# Nanobody mutations at a helical surface of FliS

The target was the flagellar biosynthetic protein FliS from Polynucleobacter, possibly a single domain of it. The site was a largely helical surface mixing hydrophobic and polar side chains, with an adjoining loop.

Target sequence: MNKAALKYADGNNLTSVMAADARELIVLIHERIFDHLTTAKKALENDQMPADSFVKASDLIIKGLLGCLDYKKGKEIAENLSVIYLWSIQELISARAERSADKVQDVINTLTPLYEAWVEISDRV

Starting nanobody (VHH): DVQLVESGGGLVQAGGSLGLSCAASGTIFSIIPMGWYRQAPGKQREMVATSLINGVTIYADSAKGRFTISRDNAKNTVYLQMNSLKPEDTAVYYCNYLVWDDSGNPRSYWGQGTQVTVSS

Computed backbone of the complex, before any changes:
């Protein structure tokens, strides 16, 4: 799980699958995802159902990240990132159904090294 | 609610071919991706192939070059053509649909599974 995400945290690999002008937007999208996931985790720890946070996080992953990958310029890397993003969506669906804050944290942990790599690329320019 | 029915599994000799299909019925508002997963005894369920909403197809490394996913959106049906089958492909194969429900939530639906057994 996390080892696959770390493999793709290399900033040079990431530049092949994202347009340069989209890099700052991708960083912001990850920050919004983390805001929603953090909200969802806290709500679950207080025995609340944060349905809106789950919907918003999943929507950002599907439309904001998965939909933005360039499969022509970096097919293998784009496919591997897609597997991670699809896994994240499936895990969030399970987290909501099971009311599992631990599964929300697993998604945060998996996406964090990707986010850090995107931040590093965006700061270079 | 959505129901998924897989078909096409069975026993096949190594090197052979098998085609799986999965039809969805029930109330479907919008489908995001359709995919095939498999689970061998004592192992975690793993992705085999996924057809994304934009037409992109994704394959696990173990399936590349041997398996082909396709979809018929008019029939809400996804197919998996499996060629050059190996004993390590033996597993229960599940179709998976990610769909939007009537409230805009993504939902994951799984079939009951179809057994694929590859003998030497």
């Amino acid at each position: 799980m996390n080892k696959a995400a770390l493999k793709y945290a290399d900033g040079n690999n990431l530049t092949s699958v994202m347009a340069a002008d989209a890099r700052e937007l991708i960083v912001l999208i990850h920050e919004r995802i983390f805001d929603h996931l953090t909200t969802a985790k806290k709500a679950l720890e207080n025995d609340q159902m944060p349905a809106d946070s789950f919907v918003k996080a999943s929507d950002l992953i599907i439309k904001g990240l998965l939909g933005c990958l360039d499969y022509k310029k970096g097919k293998e890397i784009a496919e591997n990132l897609s597997v991670i993003y699809l896994w994240s969506i499936q895990e969030l669906i399970s987290a909501r159904a099971e009311r599992s804050a631990d599964k929300v944290q697993d998604v945060i942990n998996t996406l964090t090294p990707l986010y850090e790599a995107w931040v590093e690329i965006s700061d270079r320019v | 609610d959505v129901q998924l029915v897989e078909s096409g599994g069975g026993l096949v000799q190594a090197g052979g071919s098998l085609g799986l299909s999965c039809a969805a019925s029930g109330t479907i508002f919008s489908i995001i991706p359709m995919g095939w997963y498999r689970q061998a005894p004592g192992k975690q369920r793993e992705m085999v192939a996924t057809s994304l909403i934009n037409g992109v197809t994704i394959y696990a490394d173990s399936a590349k070059g041997r398996f082909t996913i396709s979809r018929d959106n008019a029939k809400n049906t996804v197919y998996l053509q499996m060629n050059s089958l190996k004993p390590e492909d033996t597993a229960v194969y599940y179709c998976n649909y990610l769909v939007w429900d009537d409230s805009g939530n993504p939902r994951s639906y799984w079939g009951q599974g179809t057994q694929v057994t590859v003998s030497s």

Numbering is sequential along each chain and follows no antibody scheme. All structures and outcomes came from computational prediction, and nothing was measured in a laboratory.

At the start, the binder's CDR3 lay across target V55, S58, I62, I89, Q90, I93 and R96, while CDR2 met target Y71, E79 and L86. Each trial mutated the best binder so far, called the parent sequence, and was compared with it.

## CDR3 and its neighbouring loops

Trial 1 made P33->L + P106->L, and the modelled interface deteriorated sharply. In the binder, P33 of CDR1 had only grazed target L86, whereas P106 of CDR3 had rested against target S58 and I93. The variant could not be docked reliably, so its contacts were unknown. Proline restricts the backbone, and losing either ring may have disturbed a loop.

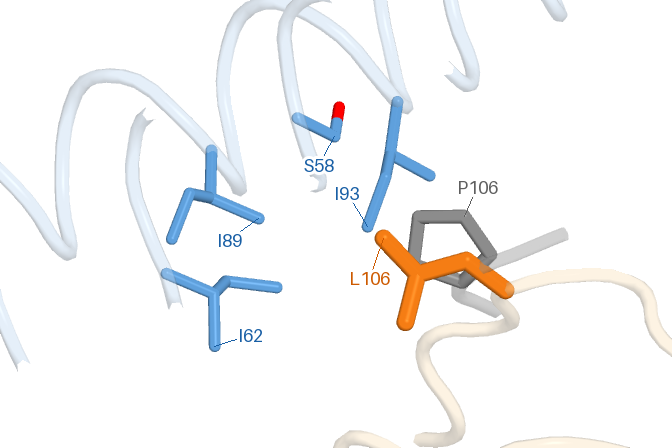
P106->L overlaid on the parent's pose near target S58, I62, I89 and I93, with the old side chain gray, the new one orange and target residues blue. The close-ups each come from a single predicted structure, whose polar contacts are dashed; the text counts only contacts that most of the models share.

In trial 2, R107->K left the prediction essentially unchanged and was not kept. The CDR3 arginine had sat near the like charge of target R96, while the lysine merely brushed target I93. Any relief of repulsion was apparently too small to matter.

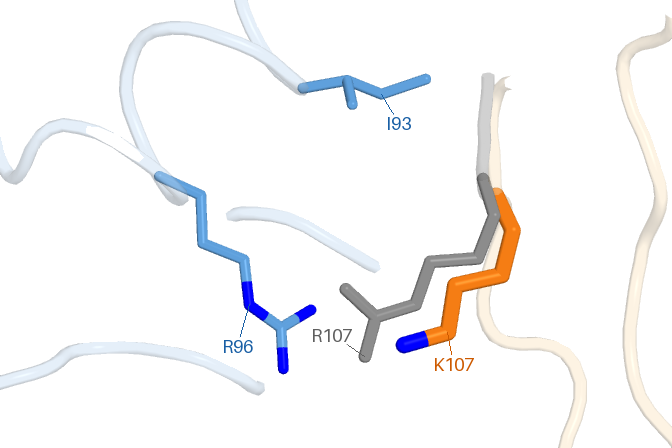
R107->K beside target I93 and R96.

With V56->R + N105->W, trial 3 came out ahead in the prediction and became the parent sequence. In CDR2, R56 lay against target Y71, as valine had. In CDR3, N105 had contacted target V55 and hydrogen-bonded to target R96. The tryptophan gave up that bond but spread over target F54, V55, S58, L92, I93 and R96, and binder framework residue M47 reached target V83. A broad aromatic ring plausibly suited this largely nonpolar patch, although either mutation could have supplied the gain.

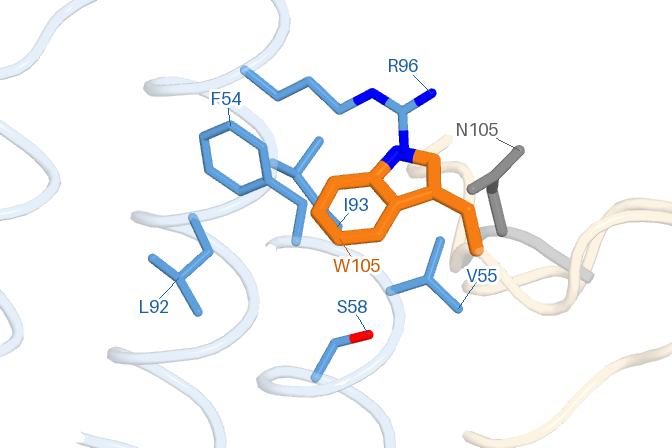
N105->W among target F54, V55, S58, L92, I93 and R96.

Trial 4 introduced S103->T + P106->K, and the variant was predicted to bind far more weakly. Binder S103 had been marginal, just reaching target V55, but P106 had been seated against target S58, I62 and I93. No dependable binding geometry emerged. A flexible, charged lysine seemed a poor substitute between two isoleucines, though its effect was not isolated.

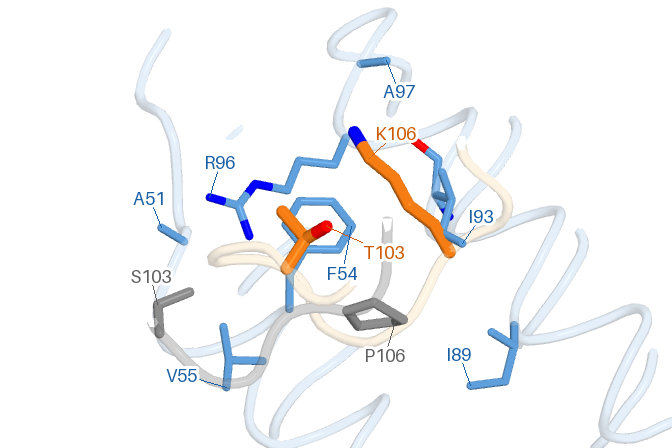
P106->K and S103->T overlaid on the parent's pose, near target F54, V55, I89, I93 and R96.

The modelled interaction got stronger in trial 5 with P33->S alone, which was carried forward. The proline's faint contact with target L86 disappeared and the serine made no consistent contact of its own, while binder P106 gained target I89. The benefit was probably indirect, perhaps a small CDR1 adjustment that let CDR3 settle.

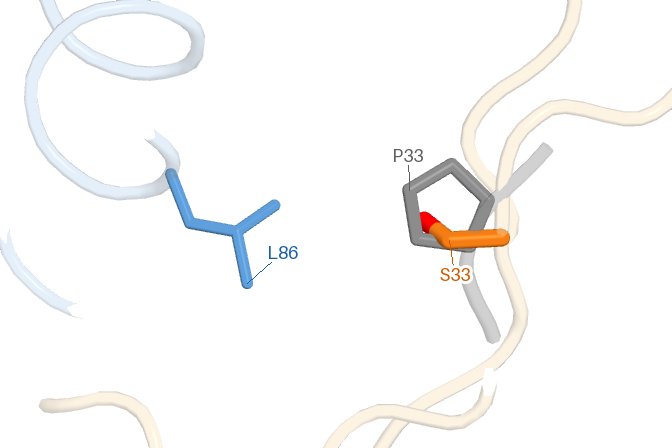
P33->S near target L86.

## CDR2 beside target Y71 and E79

Trial 6 tested Y59->H, which made no appreciable difference to the prediction and was set aside. Both rings at this CDR2 position only skimmed target E79, so little was gained or lost.

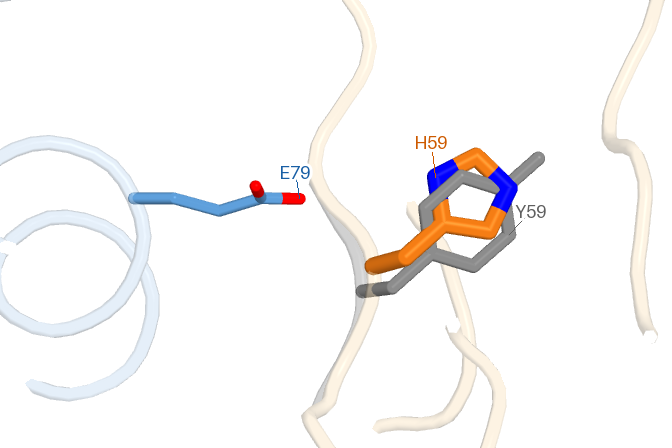
Y59->H near target E79.

R56->H + Y59->M, in trial 7, also came out level with the parent sequence, which was retained. Binder H56 kept the contact with target Y71, added target K75 and E79, and hydrogen-bonded to the latter. Meanwhile, binder M59 made no lasting contact and binder T50 lost target L86. These changes may have offset one another.

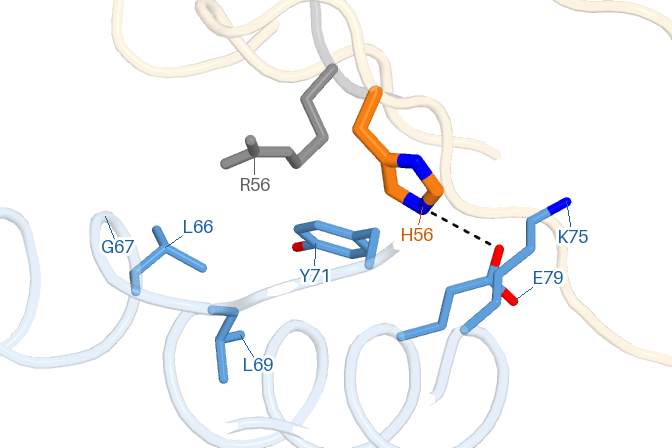
R56->H among target L66, G67, L69, Y71, K75 and E79.

## CDR3 along the helical face

In trial 8, W105->H left the modelled interface about as good as before and was not adopted. Of the tryptophan's partners, histidine kept only target V55 and R96, forming a hydrogen bond to the arginine. Elsewhere in the binder, P106 lost target I62 and I89, W100 gained target D59, and the Y59 backbone bonded to target E79. The tryptophan's full footprint was evidently dispensable, perhaps because new interactions compensated.

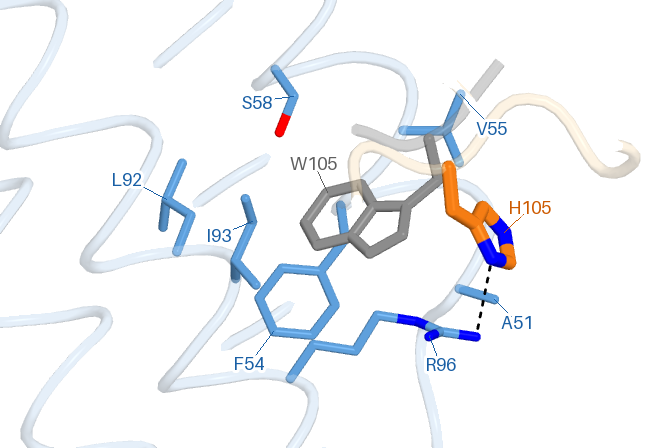
W105->H among target F54, V55, S58, L92, I93 and R96.

Trial 9 combined W105->N + P106->L and fell far behind in the prediction. The restored asparagine only brushed target V55 and R96. Leucine held target I93 alone, where proline had also met S58, I62 and I89, and binder W100 traded target K63 for D59. Two adjacent residues thus lost most of their packing, which probably explained the decline.

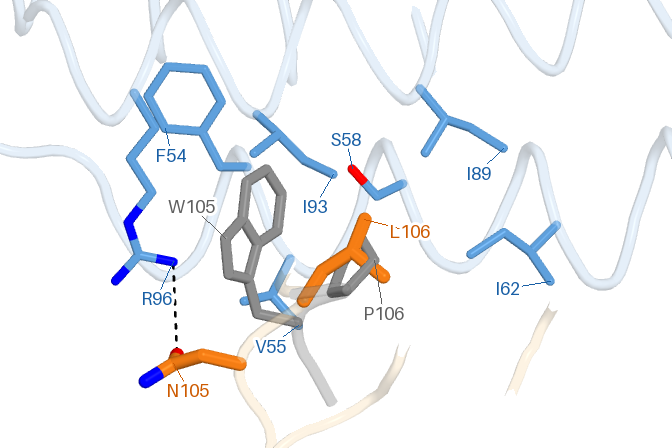
W105->N and P106->L near target F54, V55, S58, I62, I89, I93 and R96.

After G104->Q + S108->F in trial 10, the modelled interaction got much weaker. Binder position 104 remained peripheral, grazing target V55 but no longer S58. Phenylalanine preserved the serine's contact with target I93 but could not replace its hydrogen bond to target Q90, and binder N96 lost its bond to that glutamine too. The missing polar partners were a plausible cause, as was the loss of glycine's flexibility.

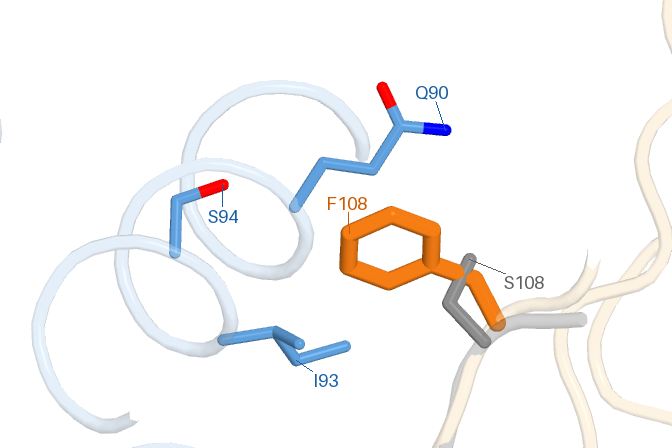
S108->F beside target Q90, I93 and S94.

Trial 11 paired W105->N + S108->N, and the modelled interface deteriorated markedly. Binder N105 again made only glancing contact with target V55 and R96. Binder N108 kept the hydrogen bond to target Q90 but lost the contact with target I93. Both mutated positions had let go of that isoleucine, suggesting that the hydrogen bond could not make up for lost packing.

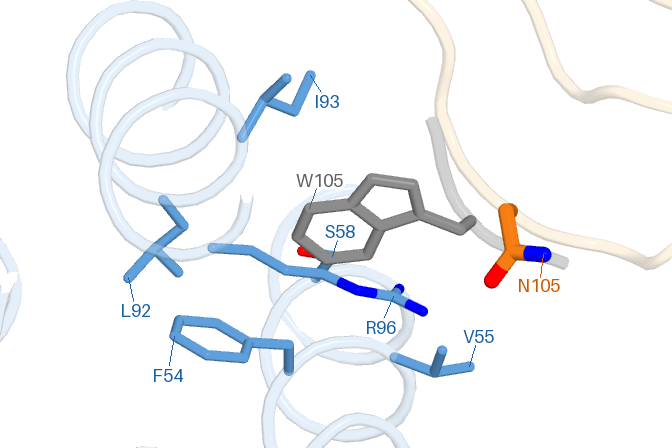
W105->N among target F54, V55, S58, L92, I93 and R96.

## Around target L86 and the flanks of the site

T50->N + N54->R had a neutral predicted effect in trial 12 and was not kept. Within CDR2, N50 met target L86 as threonine had, and position 54 went from no regular contact to a slight one with target G67. Binder R56 gained a hydrogen bond to the backbone of target L69, without evident benefit.

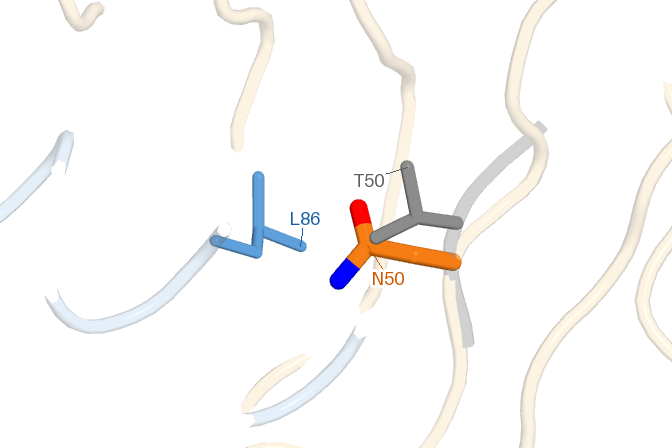
T50->N beside target L86.

Trial 13 made N54->D + Y59->H, which was predicted to bind more tightly and became the parent sequence. Binder position 54 had no persistent contact before or after. Where tyrosine had skimmed target E79, binder H59 formed a hydrogen bond to it through the backbone. Because Y59->H alone had been neutral, the gain seemed to need the aspartate, alone or in combination. The contacts did not fully explain it, since a similar bond had appeared in trial 8 with no net gain.

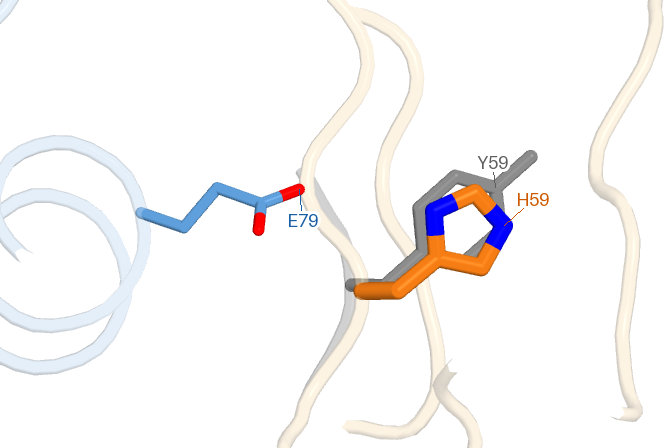
Y59->H next to target E79.

In trial 14, S33->Y + G104->D came out well behind in the prediction. The tyrosine turned a faint contact with target L86 into firm packing and hydrogen-bonded to target Q90. However, binder M47 lost target L86, binder L98 lost target I89, and D104 only grazed target V55. The bulky ring may have displaced existing contacts, or replacing glycine may have strained CDR3.

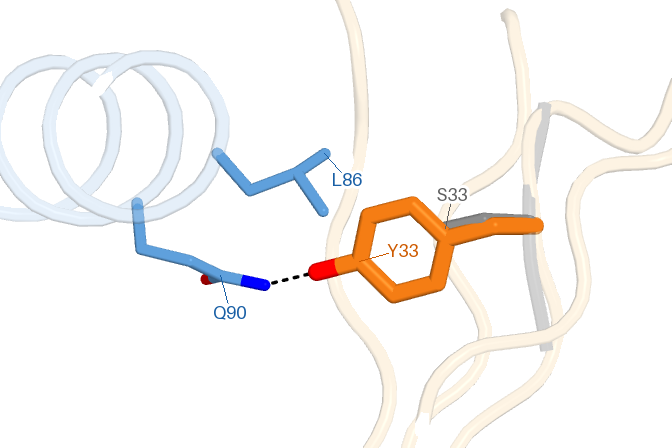
S33->Y beside target L86 and Q90.

The modelled interaction got far weaker with L98->Q + S103->F in trial 15. In CDR3, L98 had leaned on target I89, while S103 had scarcely reached target V55. The variant had no trustworthy placement on the target. A polar amide facing isoleucine and a bulky ring in the loop were both possible causes.

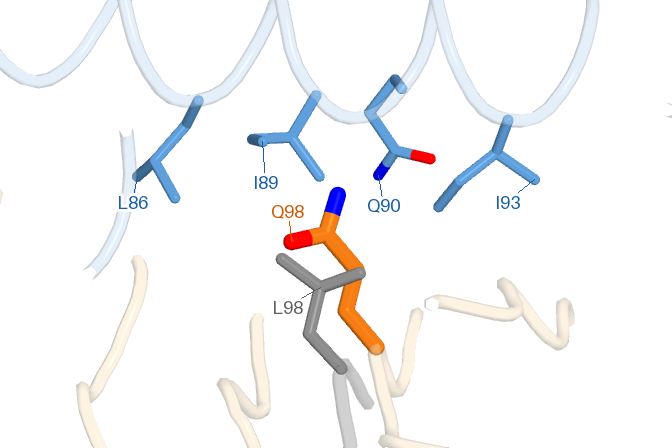
L98->Q near target L86, I89, Q90 and I93.

Trial 16 introduced L52->Y + N96->P, and the modelled interface deteriorated greatly. In CDR2, L52 had contacted target L66, but tyrosine met target L86 instead. At the base of CDR3, proline could not reproduce the N96 hydrogen bond to target Q90 and had no stable contact. Binder M47 also lost target L86, and binder S108 lost target I93, suggesting a wider disturbance attributable to either mutation.

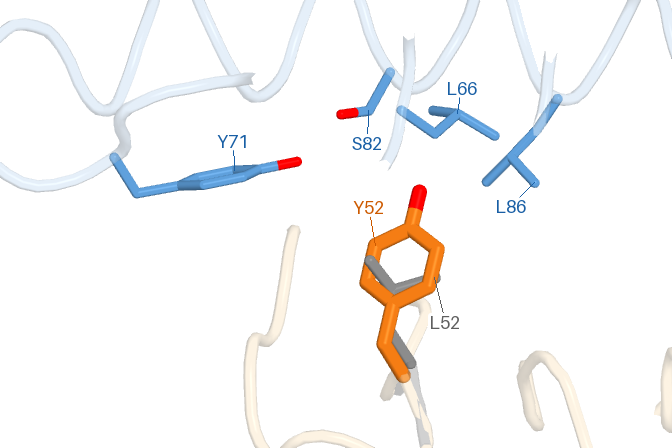
L52->Y among target L66, Y71, S82 and L86.

## The complete interface

The best design came from trial 13 and carried P33->S + N54->D + V56->R + Y59->H + N105->W. It came out far ahead of the starting nanobody in the prediction, with a confidently modelled interface.

Final sequence: DVQLVESGGGLVQAGGSLGLSCAASGTIFSIISMGWYRQAPGKQREMVATSLIDGRTIHADSAKGRFTISRDNAKNTVYLQMNSLKPEDTAVYYCNYLVWDDSGWPRSYWGQGTQVTVSS

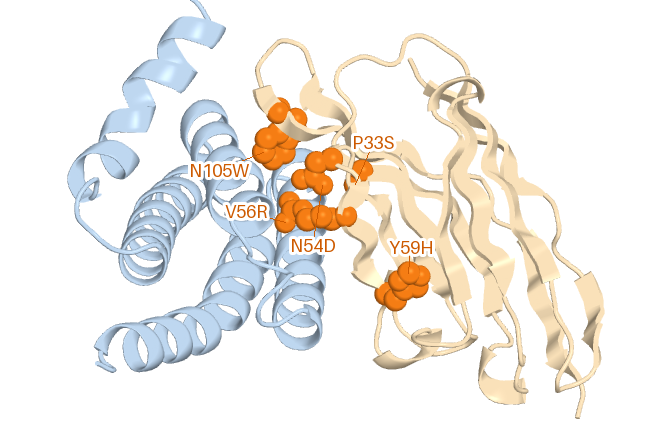
The whole final complex, with the target pale blue, the binder pale orange and side chains that differ from the start as orange spheres.

The predictions favored nonpolar CDR3 side chains across the target's helical face: binder L98 against I89, binder W100 against I62 and K63, and binder P106 against S58, I62, I89 and I93. Binder position 105, facing target V55 and R96, did equally well with tryptophan or histidine. Target Q90 was served by small polar partners, binder N96 and S108, with the serine also contacting target I93.

On the other flank, binder M47, T50 and L52 covered target V83, L86 and L66. Binder R56 and I58 met target Y71, while binder K64 formed a salt bridge with target E79. Binder positions 50, 54, 56 and 59 tolerated varied side chains, although the favored combination included D54 with H59. A small serine was preferred at binder position 33.

The predictions disfavored every variant that replaced binder N96, L98, S103, G104, P106 or S108, restored N105, or put a larger residue at binder position 33 or 52. All were double mutations, so the individual causes remained uncertain. Above all, the predictions favored preserving the packing around target I89 and I93 together with the hydrogen bonds to target Q90.